A nanobody against a Caenorhabditis ankyrin repeat protein

The target was an ankyrin repeat domain-containing protein from Caenorhabditis, and the sequence used may represent just one domain of it.

Target sequence: MPAAAEEKATAMLLQCIENGRVDILCSILSQMKNKADFHEQVDVICCSEGTLLHIAVTLDSTDTVSALLANGVNACVQNNEGKTAFQCCKSDAVRNAFVQEVLRAITMSK

The site lay near the N-terminus. Helices supplied the nonpolar Ala11, Met12, Cys16, Ile24 and Ile28, the polar Gln15, Asn19, Ser27 and Gln31, and the charged Lys8, Glu18 and Asp23, while a loop supplied Arg21. The binder was a nanobody (VHH), numbered here sequentially along its chain.

Starting nanobody: QVQLQESGGGLVQAGGSLRLSCAASGSISSMYNMGWYRQAPGKQREFVAISTRWFRWDAGSVKGRFTISRDNAKNTVYLQMNSLEPEDTAVYYCNVFERKSEYWGQGTQVTVSA

The predicted pose of the binder on its target:
């Protein structure tokens, strides 16, 4: 059964994240982020860890976290334990990726 | 171990078409993701297209002109390249990966003349 593009997008993004393919991830995100259903697909709770961003944090992948944040993924979504992806960070490198994106967003808004 | 054999590159005029092939052999399965990258002289290698068991995706620069397809019985991935432009001139590399395993072909030259 051909799945709707929206349902497949989460699966595509997850596979990129699990395989560490940040380049393919960014290619998909850049084509999606102006679509009306972007957040519906990328910010959903999609596994036990939470959203795609939670998964990236669980994998401790700084490049993946930075790519998701830079492409407008919602960092405020809480998983089923009530935690944001930032609260699940394992390393200072990944925490710093969030800090740098927040600083970038503040700088750009001025 | 996975071995990759690319073919189908060459010289073509703008507006023309080429079809690239990449046959994978060795310790390969349908779980491996297969795709294409390219590198023009003096530029960084860039993603072109990927085919997995569940989906395919094309980079924005080639969307609508290139089509990736896969024959799992032959462990072969194809890149149909239509409406070629001089900017498509590059060495095209087959890439196969699954989790932590990654393999690259030797590359095949595609040259698009004006």
């Amino acid at each position: 059964m051909p799945a709707a593009a929206e349902e497949k997008a989460t699966a595509m993004l997850l596979q990129c994240i699990e395989n560490g393919r940040v380049d393919i991830l960014c290619s998909i995100l850049s084509q999606m982020k102006n679509k009306a259903d972007f957040h519906e697909q990328v910010d959903v709770i999609c596994c036990s860890e939470g959203t795609l961003l939670h998964i990236a944090v669980t994998l401790d992948s700084t490049d993946t976290v930075s790519a998701l944040l830079a492409n407008g993924v919602n960092a405020c979504v809480q998983n089923n334990e009530g935690k944001t992806a930032f609260q699940c960070c394992k390393s200072d490198a990944v925490r710093n990726a969030f800090v740098q994106e927040v600083l970038r967003a503040i700088t750009m808004s001025k | 171990q996975v071995q990759l054999q690319e073919s189908g590159g060459g010289l073509v005029q703008a507006g023309g078409s080429l079809r690239l092939s990449c046959a994978a052999s060795g310790s390969i399965s349908s779980m491996y993701n297969m795709g294409w990258y390219r590198q023009a002289p003096g530029k960084q290698r860039e993603f072109v297209a990927i085919s997995t068991r569940w989906f395919r995706w094309d980079a924005g620069s080639v969307k609508g002109r290139f089509t990736i397809s896969r024959d799992n019985a032959k462990n072969t991935v194809y890149l149909q390249m239509n409406s070629l432009e001089p900017e498509d001139t590059a060495v095209y590399y087959c890439n196969v990966f699954e989790r932590k395993s990654e393999y690259w072909g030797q590359g095949t030259q595609v040259t698009v003349s004006a």

All structures and binding effects described here were computed, so however plausible, they remain unmeasured predictions.

At the outset, the nanobody's CDR2 lay along the target's helices, its CDR3 met Asn19, Arg21 and Ile24, and its framework reached Arg21, Asp23, Ile24, Ser27 and Gln31. Each step made substitutions in the parent sequence, meaning the best design up to that point, and was judged against it.

Step 1. Changing phenylalanine 97 to methionine in CDR3 made the modelled interaction much weaker. The ring had rested against the target's Asn19, Arg21 and Ile24, and without it the nanobody could not be placed reliably. Methionine is hydrophobic but flexible, and probably could not replace a flat face suited to both an arginine and an aliphatic neighbour.

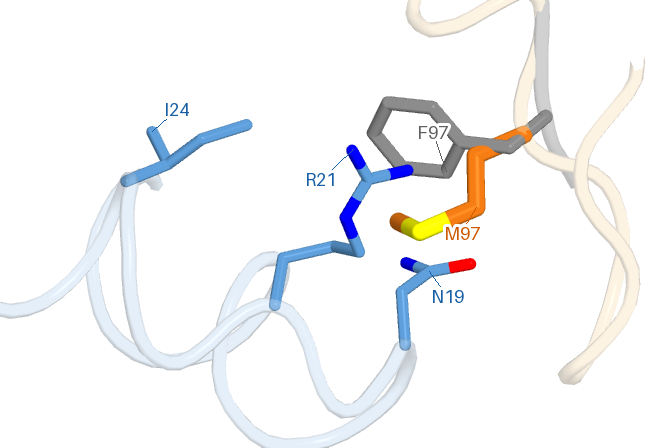
Phenylalanine 97 to methionine, laid onto the parent's pose near target Asn19, Arg21 and Ile24, with the old side chain gray, the new one orange and target residues blue. Only one of the repeated predictions is pictured each time, with dashes for its possible hydrogen bonds; the text counts only contacts that most of the models share.

Step 2. Isoleucine 50 to tyrosine in CDR2, together with arginine 99 to glycine in CDR3, greatly weakened the modelled interaction. Ile50 had made a nonpolar contact with the target's Ile24, and the backbone of Arg99 had hydrogen-bonded to Asn19. No dependable complex emerged. Tyrosine may have crowded Ile24, or glycine may have loosened the loop.

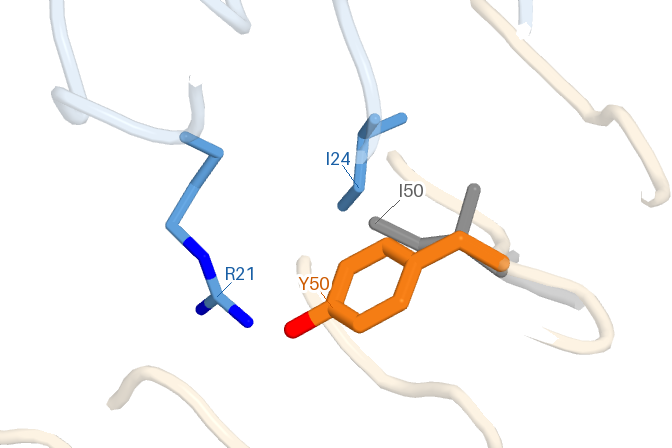
Isoleucine 50 to tyrosine, laid onto the parent's pose, with target Arg21 and Ile24.

Step 3. With arginine 99 to asparagine alone, the modelled interaction was far weaker and the binding geometry uncertain. The contacts did not explain this, since the bond to the target's Asn19 came from the backbone, which asparagine shares. The arginine side chain may have mattered indirectly, through its charge or the shape of CDR3.

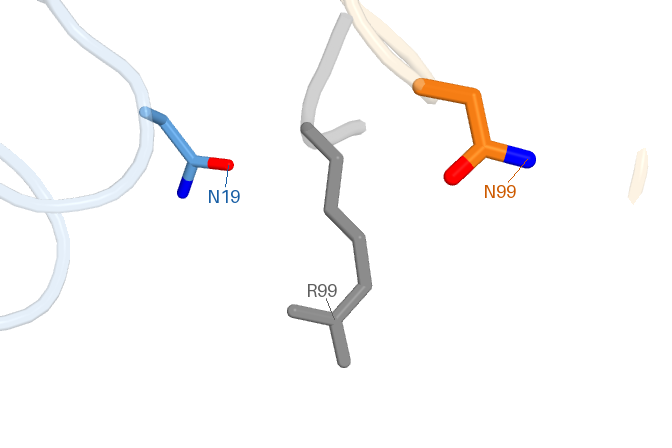
Arginine 99 to asparagine beside target Asn19.

Step 4. Tryptophan 57 to valine in CDR2 was paired with phenylalanine 97 to aspartate, and the modelled interaction weakened sharply. Trp57 had covered the target's Met12, Ser27, Ile28 and Gln31 and hydrogen-bonded to Ser27, a bond that valine's side chain cannot form. With an aromatic ring removed from each of two loops, no convincing arrangement was found, and either loss could have been responsible.

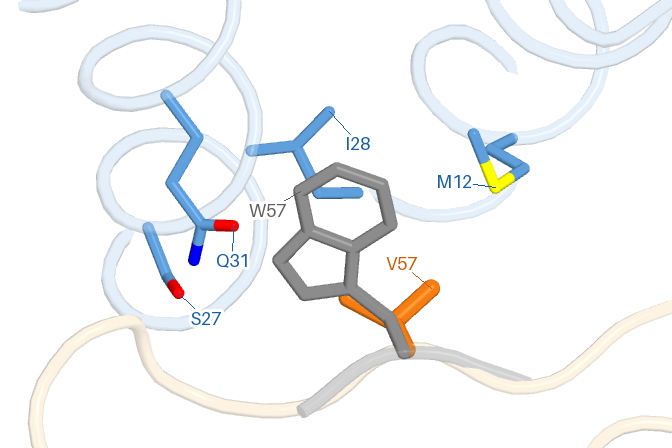
Tryptophan 57 to valine, laid onto the parent's pose, with target Met12, Ser27, Ile28 and Gln31.

Step 5. Two CDR2 substitutions, phenylalanine 55 to leucine and tryptophan 57 to histidine, gave a much weaker modelled interaction. Phe55 had lain against the target's Met12 and Gln15, and Trp57 had also touched Met12. Shrinking both may have left the methionine poorly covered, although the variant's position was too uncertain to show this.

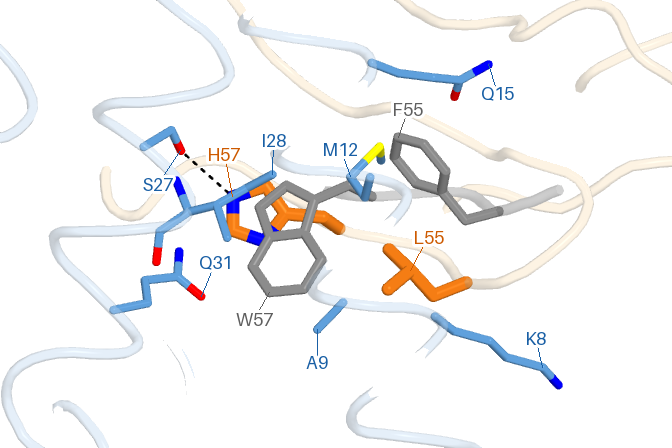
Phenylalanine 55 to leucine and tryptophan 57 to histidine, with target residues including Met12, Gln15, Ser27, Ile28 and Gln31.

Step 6. Phenylalanine 55 to leucine was next combined with tryptophan 57 to methionine. The modelled interaction again became far weaker, with no trustworthy placement. Both replacements were hydrophobic, which suggested that nonpolar character alone was insufficient over the target's Met12 and Ile28. Leucine was common to this step and the previous one, but was never tested by itself.

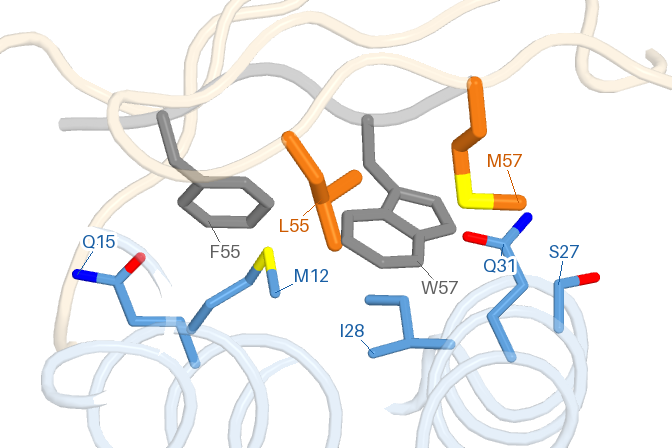
Phenylalanine 55 to leucine and tryptophan 57 to methionine, with target Met12, Gln15, Ser27, Ile28 and Gln31.

Step 7. When threonine 52 to isoleucine in CDR2 accompanied tryptophan 57 to asparagine, the modelled interaction weakened greatly. Thr52 had only grazed the target's Gln15. Asparagine could in principle bond to Ser27 but offers little surface to Ile28, making it a plausible cause. The complex was poorly defined, and the two effects could not be separated.

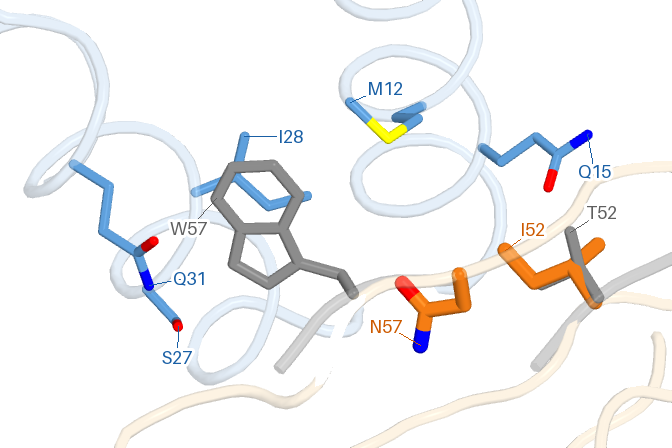
Threonine 52 to isoleucine and tryptophan 57 to asparagine, laid onto the parent's pose, with target Met12, Gln15, Ser27, Ile28 and Gln31.

Step 8. Asparagine 33 to arginine in CDR1 and glutamate 102 to tyrosine in CDR3 left the modelled interaction much weaker. Asn33 had made marginal contact with the target's Asn19, while Glu102 had formed a salt bridge with Arg21. No reliable fit remained. The pair removed an acid and added a base, which probably suited the surroundings of Arg21 poorly.

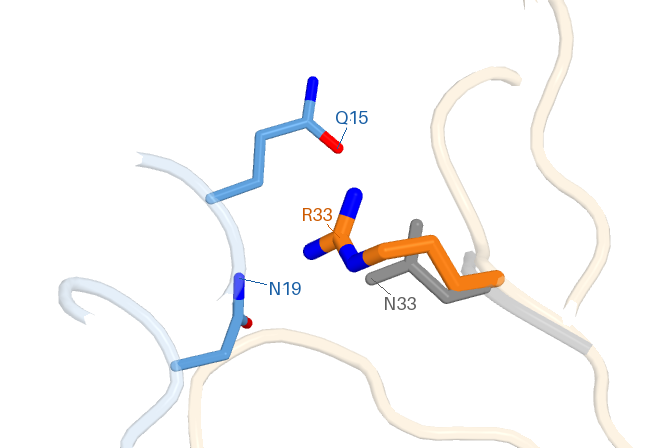
Asparagine 33 to arginine, laid onto the parent's pose, with target Gln15 and Asn19.

Step 9. Within CDR3, asparagine 95 to leucine plus arginine 99 to tyrosine produced a far weaker modelled interaction and no settled orientation. Asn95 had hydrogen-bonded to the target's Arg21, which a leucine side chain cannot do. Because replacing Arg99 alone had already been costly, however, the lost bond could not be singled out.

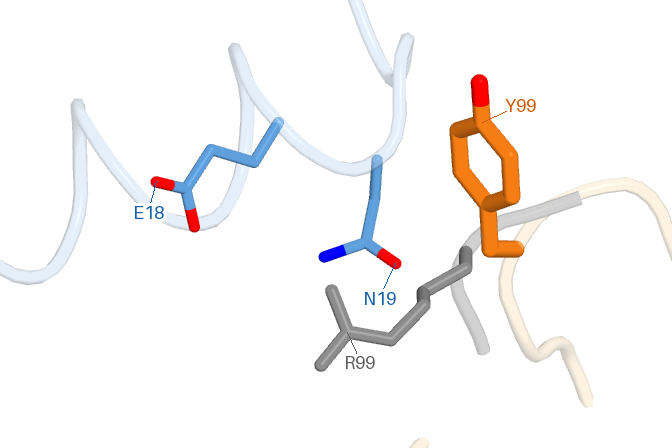
Arginine 99 to tyrosine near target Glu18 and Asn19.

Step 10. Asparagine 33 to leucine was tried with glutamate 98 to tryptophan in CDR3, and the modelled interaction was greatly weakened. Both original residues had merely brushed the target's Asn19, so their contacts gave little explanation for the loss of a well-defined complex. Hydrophobic bulk may have been unsuitable beside this polar edge.

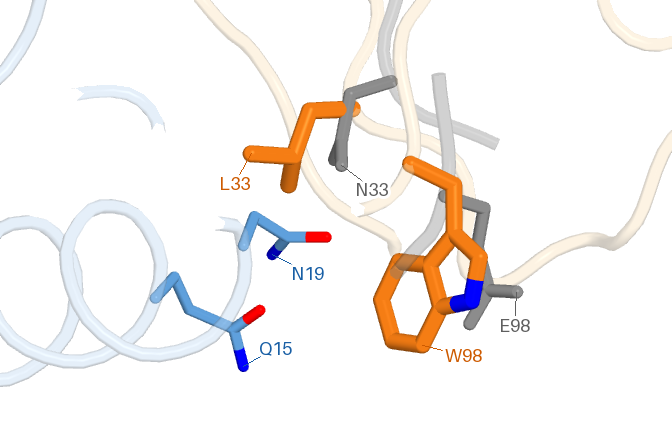
Asparagine 33 to leucine and glutamate 98 to tryptophan, with target Gln15 and Asn19.

Step 11. Tryptophan 57 to histidine, this time with aspartate 58 to glutamate in CDR2, made the modelled interaction stronger. His57 gave up the target's Met12 but kept the hydrogen bond to Ser27 and the packing against Ser27, Ile28 and Gln31, as a small polar ring can. The nanobody's Phe55 now reached Ile28, whereas Glu58 lost the backbone bond to Gln31 and scarcely met it. Neither substitution could be credited alone, but the contrast with step 5 suggested that histidine may need Phe55 nearby. Both were carried into the parent sequence.

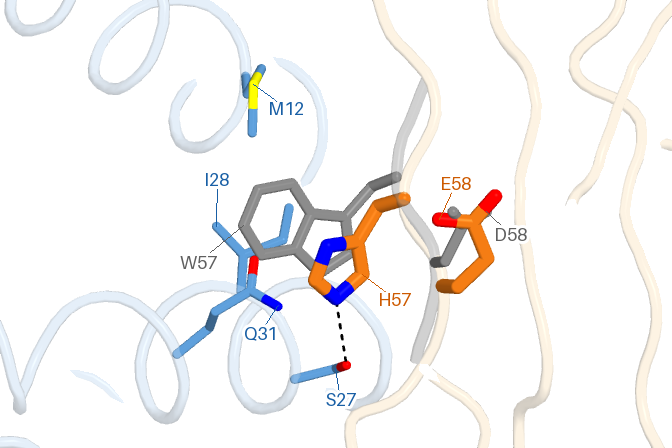
Tryptophan 57 to histidine and aspartate 58 to glutamate, with target Met12, Ser27, Ile28 and Gln31.

Step 12. The combination of glutamate 58 to histidine and phenylalanine 97 to tyrosine yielded a much weaker modelled interaction, with the nanobody's location in doubt. Glu58 had been in only slight contact with the target's Gln31, so suspicion fell more on position 97. There, an added hydroxyl may not have fitted among Asn19, Arg21 and Ile24, though this was not isolated.

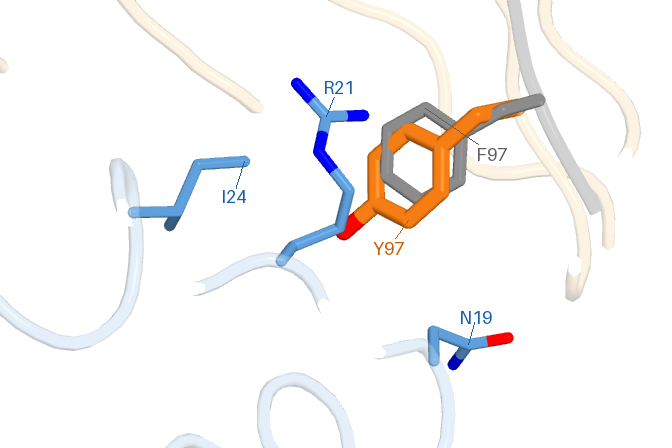
Phenylalanine 97 to tyrosine beside target Asn19, Arg21 and Ile24.

Step 13. Phenylalanine 55 to tyrosine left the modelled interaction about as strong as before. The ring stayed on the target's Met12 but left Ile28. At Gln15, the nanobody's Asn33 gained a hydrogen bond while Trp54 lost its packing. These shifts apparently balanced, and the parent sequence kept phenylalanine.

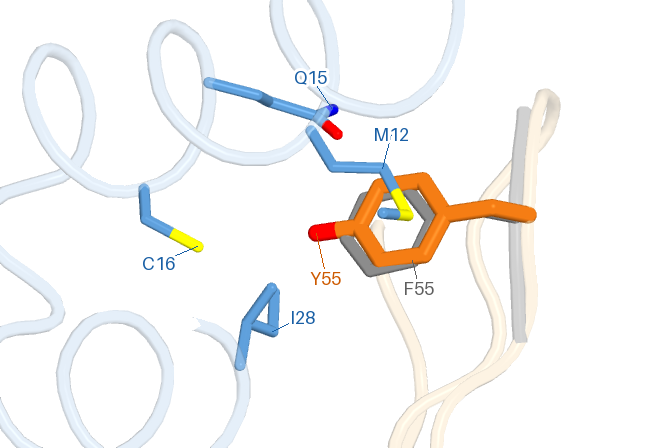
Phenylalanine 55 to tyrosine, with target Met12, Gln15, Cys16 and Ile28.

Step 14. After glutamate 102 to aspartate, the modelled interaction was essentially unchanged. The shorter acid still formed the salt bridge with the target's Arg21, suggesting that charge mattered more than reach. New contacts from the nanobody's Asn33 and Thr52 to Gln15 brought no evident advantage, and glutamate was retained.

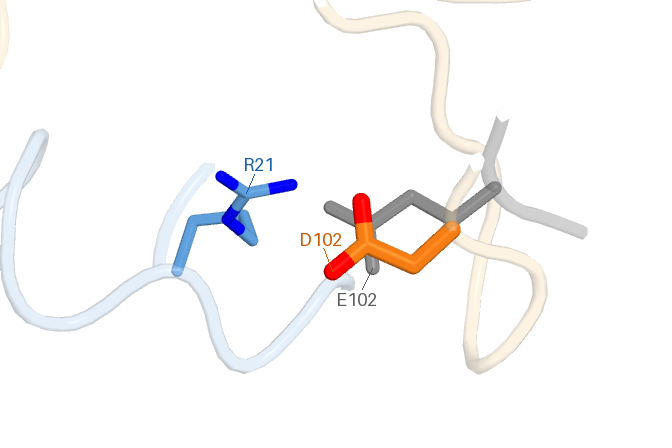
Glutamate 102 to aspartate beside target Arg21.

Step 15. Tryptophan 54 to glycine and glutamate 58 to valine, both in CDR2, strengthened the modelled interaction. Trp54 had lain against the target's Gln15, whereas Gly54 just grazed Lys8. Val58 restored the backbone hydrogen bond to Gln31. Glycine's flexibility or valine's restricted backbone may have helped the loop settle, but their shares were unknown. The pair entered the parent sequence.

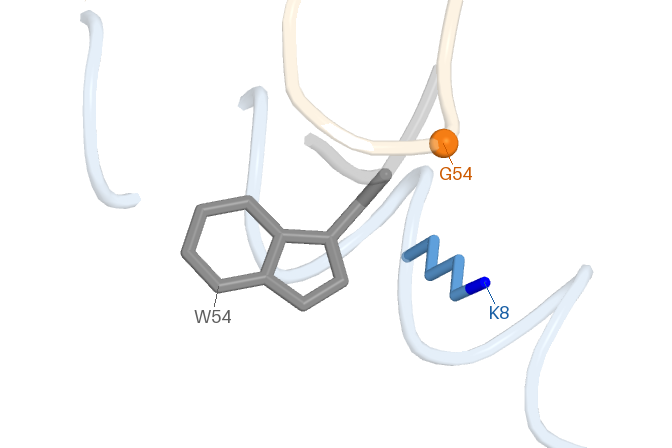
Tryptophan 54 to glycine near target Lys8, with the earlier nanobody laid onto the new pose.

Step 16. Asparagine 33 to isoleucine, with alanine 59 to phenylalanine in CDR2, made the modelled interaction far weaker and the arrangement unreliable. In this parent, Asn33 had hydrogen-bonded to the target's Gln15, and Ala59 had sat at the fringe of Ser27 and Gln31. Isoleucine could not supply that bond, and phenylalanine may have been too large for the space.

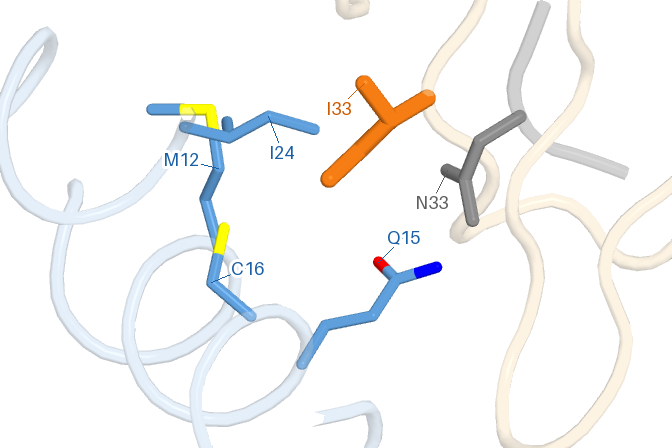
Asparagine 33 to isoleucine, with target Met12, Gln15, Cys16 and Ile24.

Step 17. A stronger modelled interaction followed from threonine 52 to leucine alone. Thr52 had touched the target's Met12, while Leu52 lay against Gln15. The nanobody's Arg53 gained a backbone hydrogen bond to Gln15, and Phe55 extended its packing to Lys8 and Ala11. The longer nonpolar side chain probably seated CDR2 better along the helix, and it joined the parent sequence.

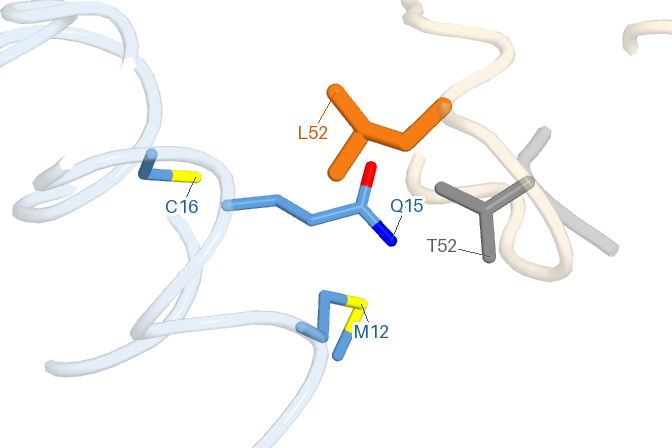
Threonine 52 to leucine, with target Met12, Gln15 and Cys16.

Step 18. On changing phenylalanine 55 to isoleucine, the modelled interaction became weaker. The ring had spanned the target's Lys8, Ala11, Met12 and Gln15, but isoleucine reached only Lys8 and Met12. The nanobody's Leu52 shifted from Gln15 to Met12, and Arg53 exchanged its backbone bond to Gln15 for packing. A broad ring evidently covered this helix better than a branched chain, so Phe55 stayed.

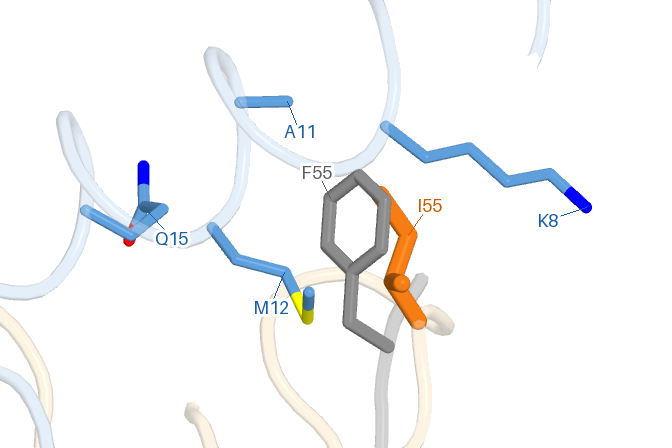
Phenylalanine 55 to isoleucine, with target Lys8, Ala11, Met12 and Gln15.

Step 19. Phenylalanine 97 to aspartate, now on its own, greatly weakened the modelled interaction. Asp97 lay against the target's Arg21 and formed a salt bridge with it, but lost Asn19 and Ile24, and the backbone bond from the nanobody's Arg99 to Asn19 disappeared. The new charge pair apparently could not repay the loss of the ring's packing, and the substitution was not kept.

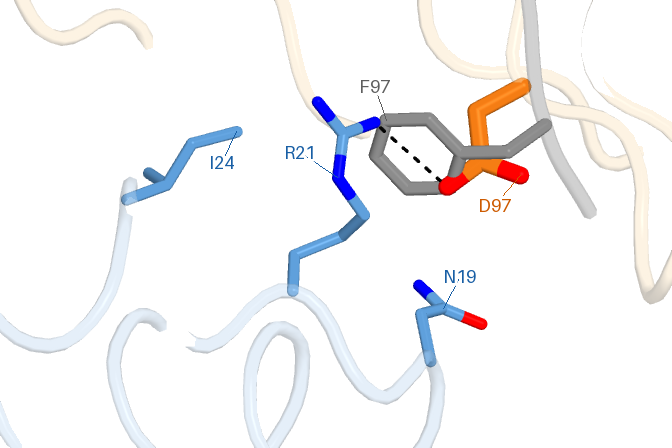
Phenylalanine 97 to aspartate beside target Asn19, Arg21 and Ile24.

The best design was the one from step 17. It differed from the start by threonine 52 to leucine, tryptophan 54 to glycine, tryptophan 57 to histidine and aspartate 58 to valine, all in CDR2. Its modelled interaction was much stronger than the starting nanobody's, and its interface was predicted with confidence.

Final nanobody: QVQLQESGGGLVQAGGSLRLSCAASGSISSMYNMGWYRQAPGKQREFVAISLRGFRHVAGSVKGRFTISRDNAKNTVYLQMNSLEPEDTAVYYCNVFERKSEYWGQGTQVTVSA

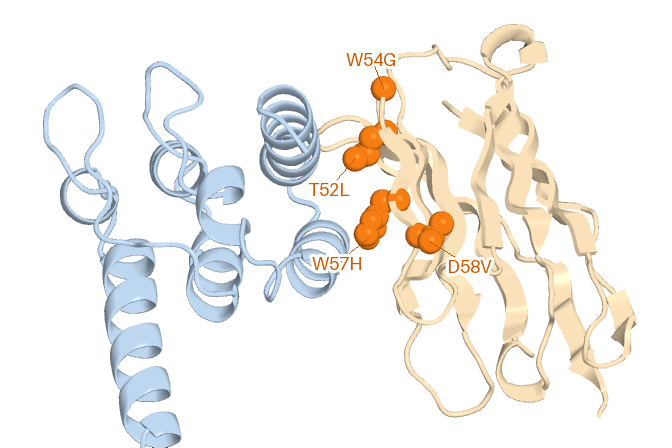
The whole final complex, with the target pale blue, the nanobody pale orange and the side chains that differ from the start as orange spheres.

Against this target, the predictions favored phenylalanine at nanobody position 97, covering Asn19, Arg21 and Ile24, with Arg99 kept nearby. The target's Arg21 was met by an acid at 102, either glutamate or aspartate, and by hydrogen bonds from the nanobody's Asn95 and Tyr37. Tyr37 also engaged Asp23, and Phe47 and Ile50 covered Ile24, although none of these three was varied alone.

Along the helices, the predictions favored an aromatic ring at 55 over the target's Met12, leucine at 52 against Gln15, and a hydrogen-bonding ring at 57 facing Ser27, Ile28 and Gln31. Histidine at 57, glycine at 54 and valine at 58 were supported only in combinations. The clearest things to avoid were methionine or aspartate at 97, asparagine at 99 and isoleucine at 55. Larger side chains at 33 also fared poorly, though always alongside a second substitution.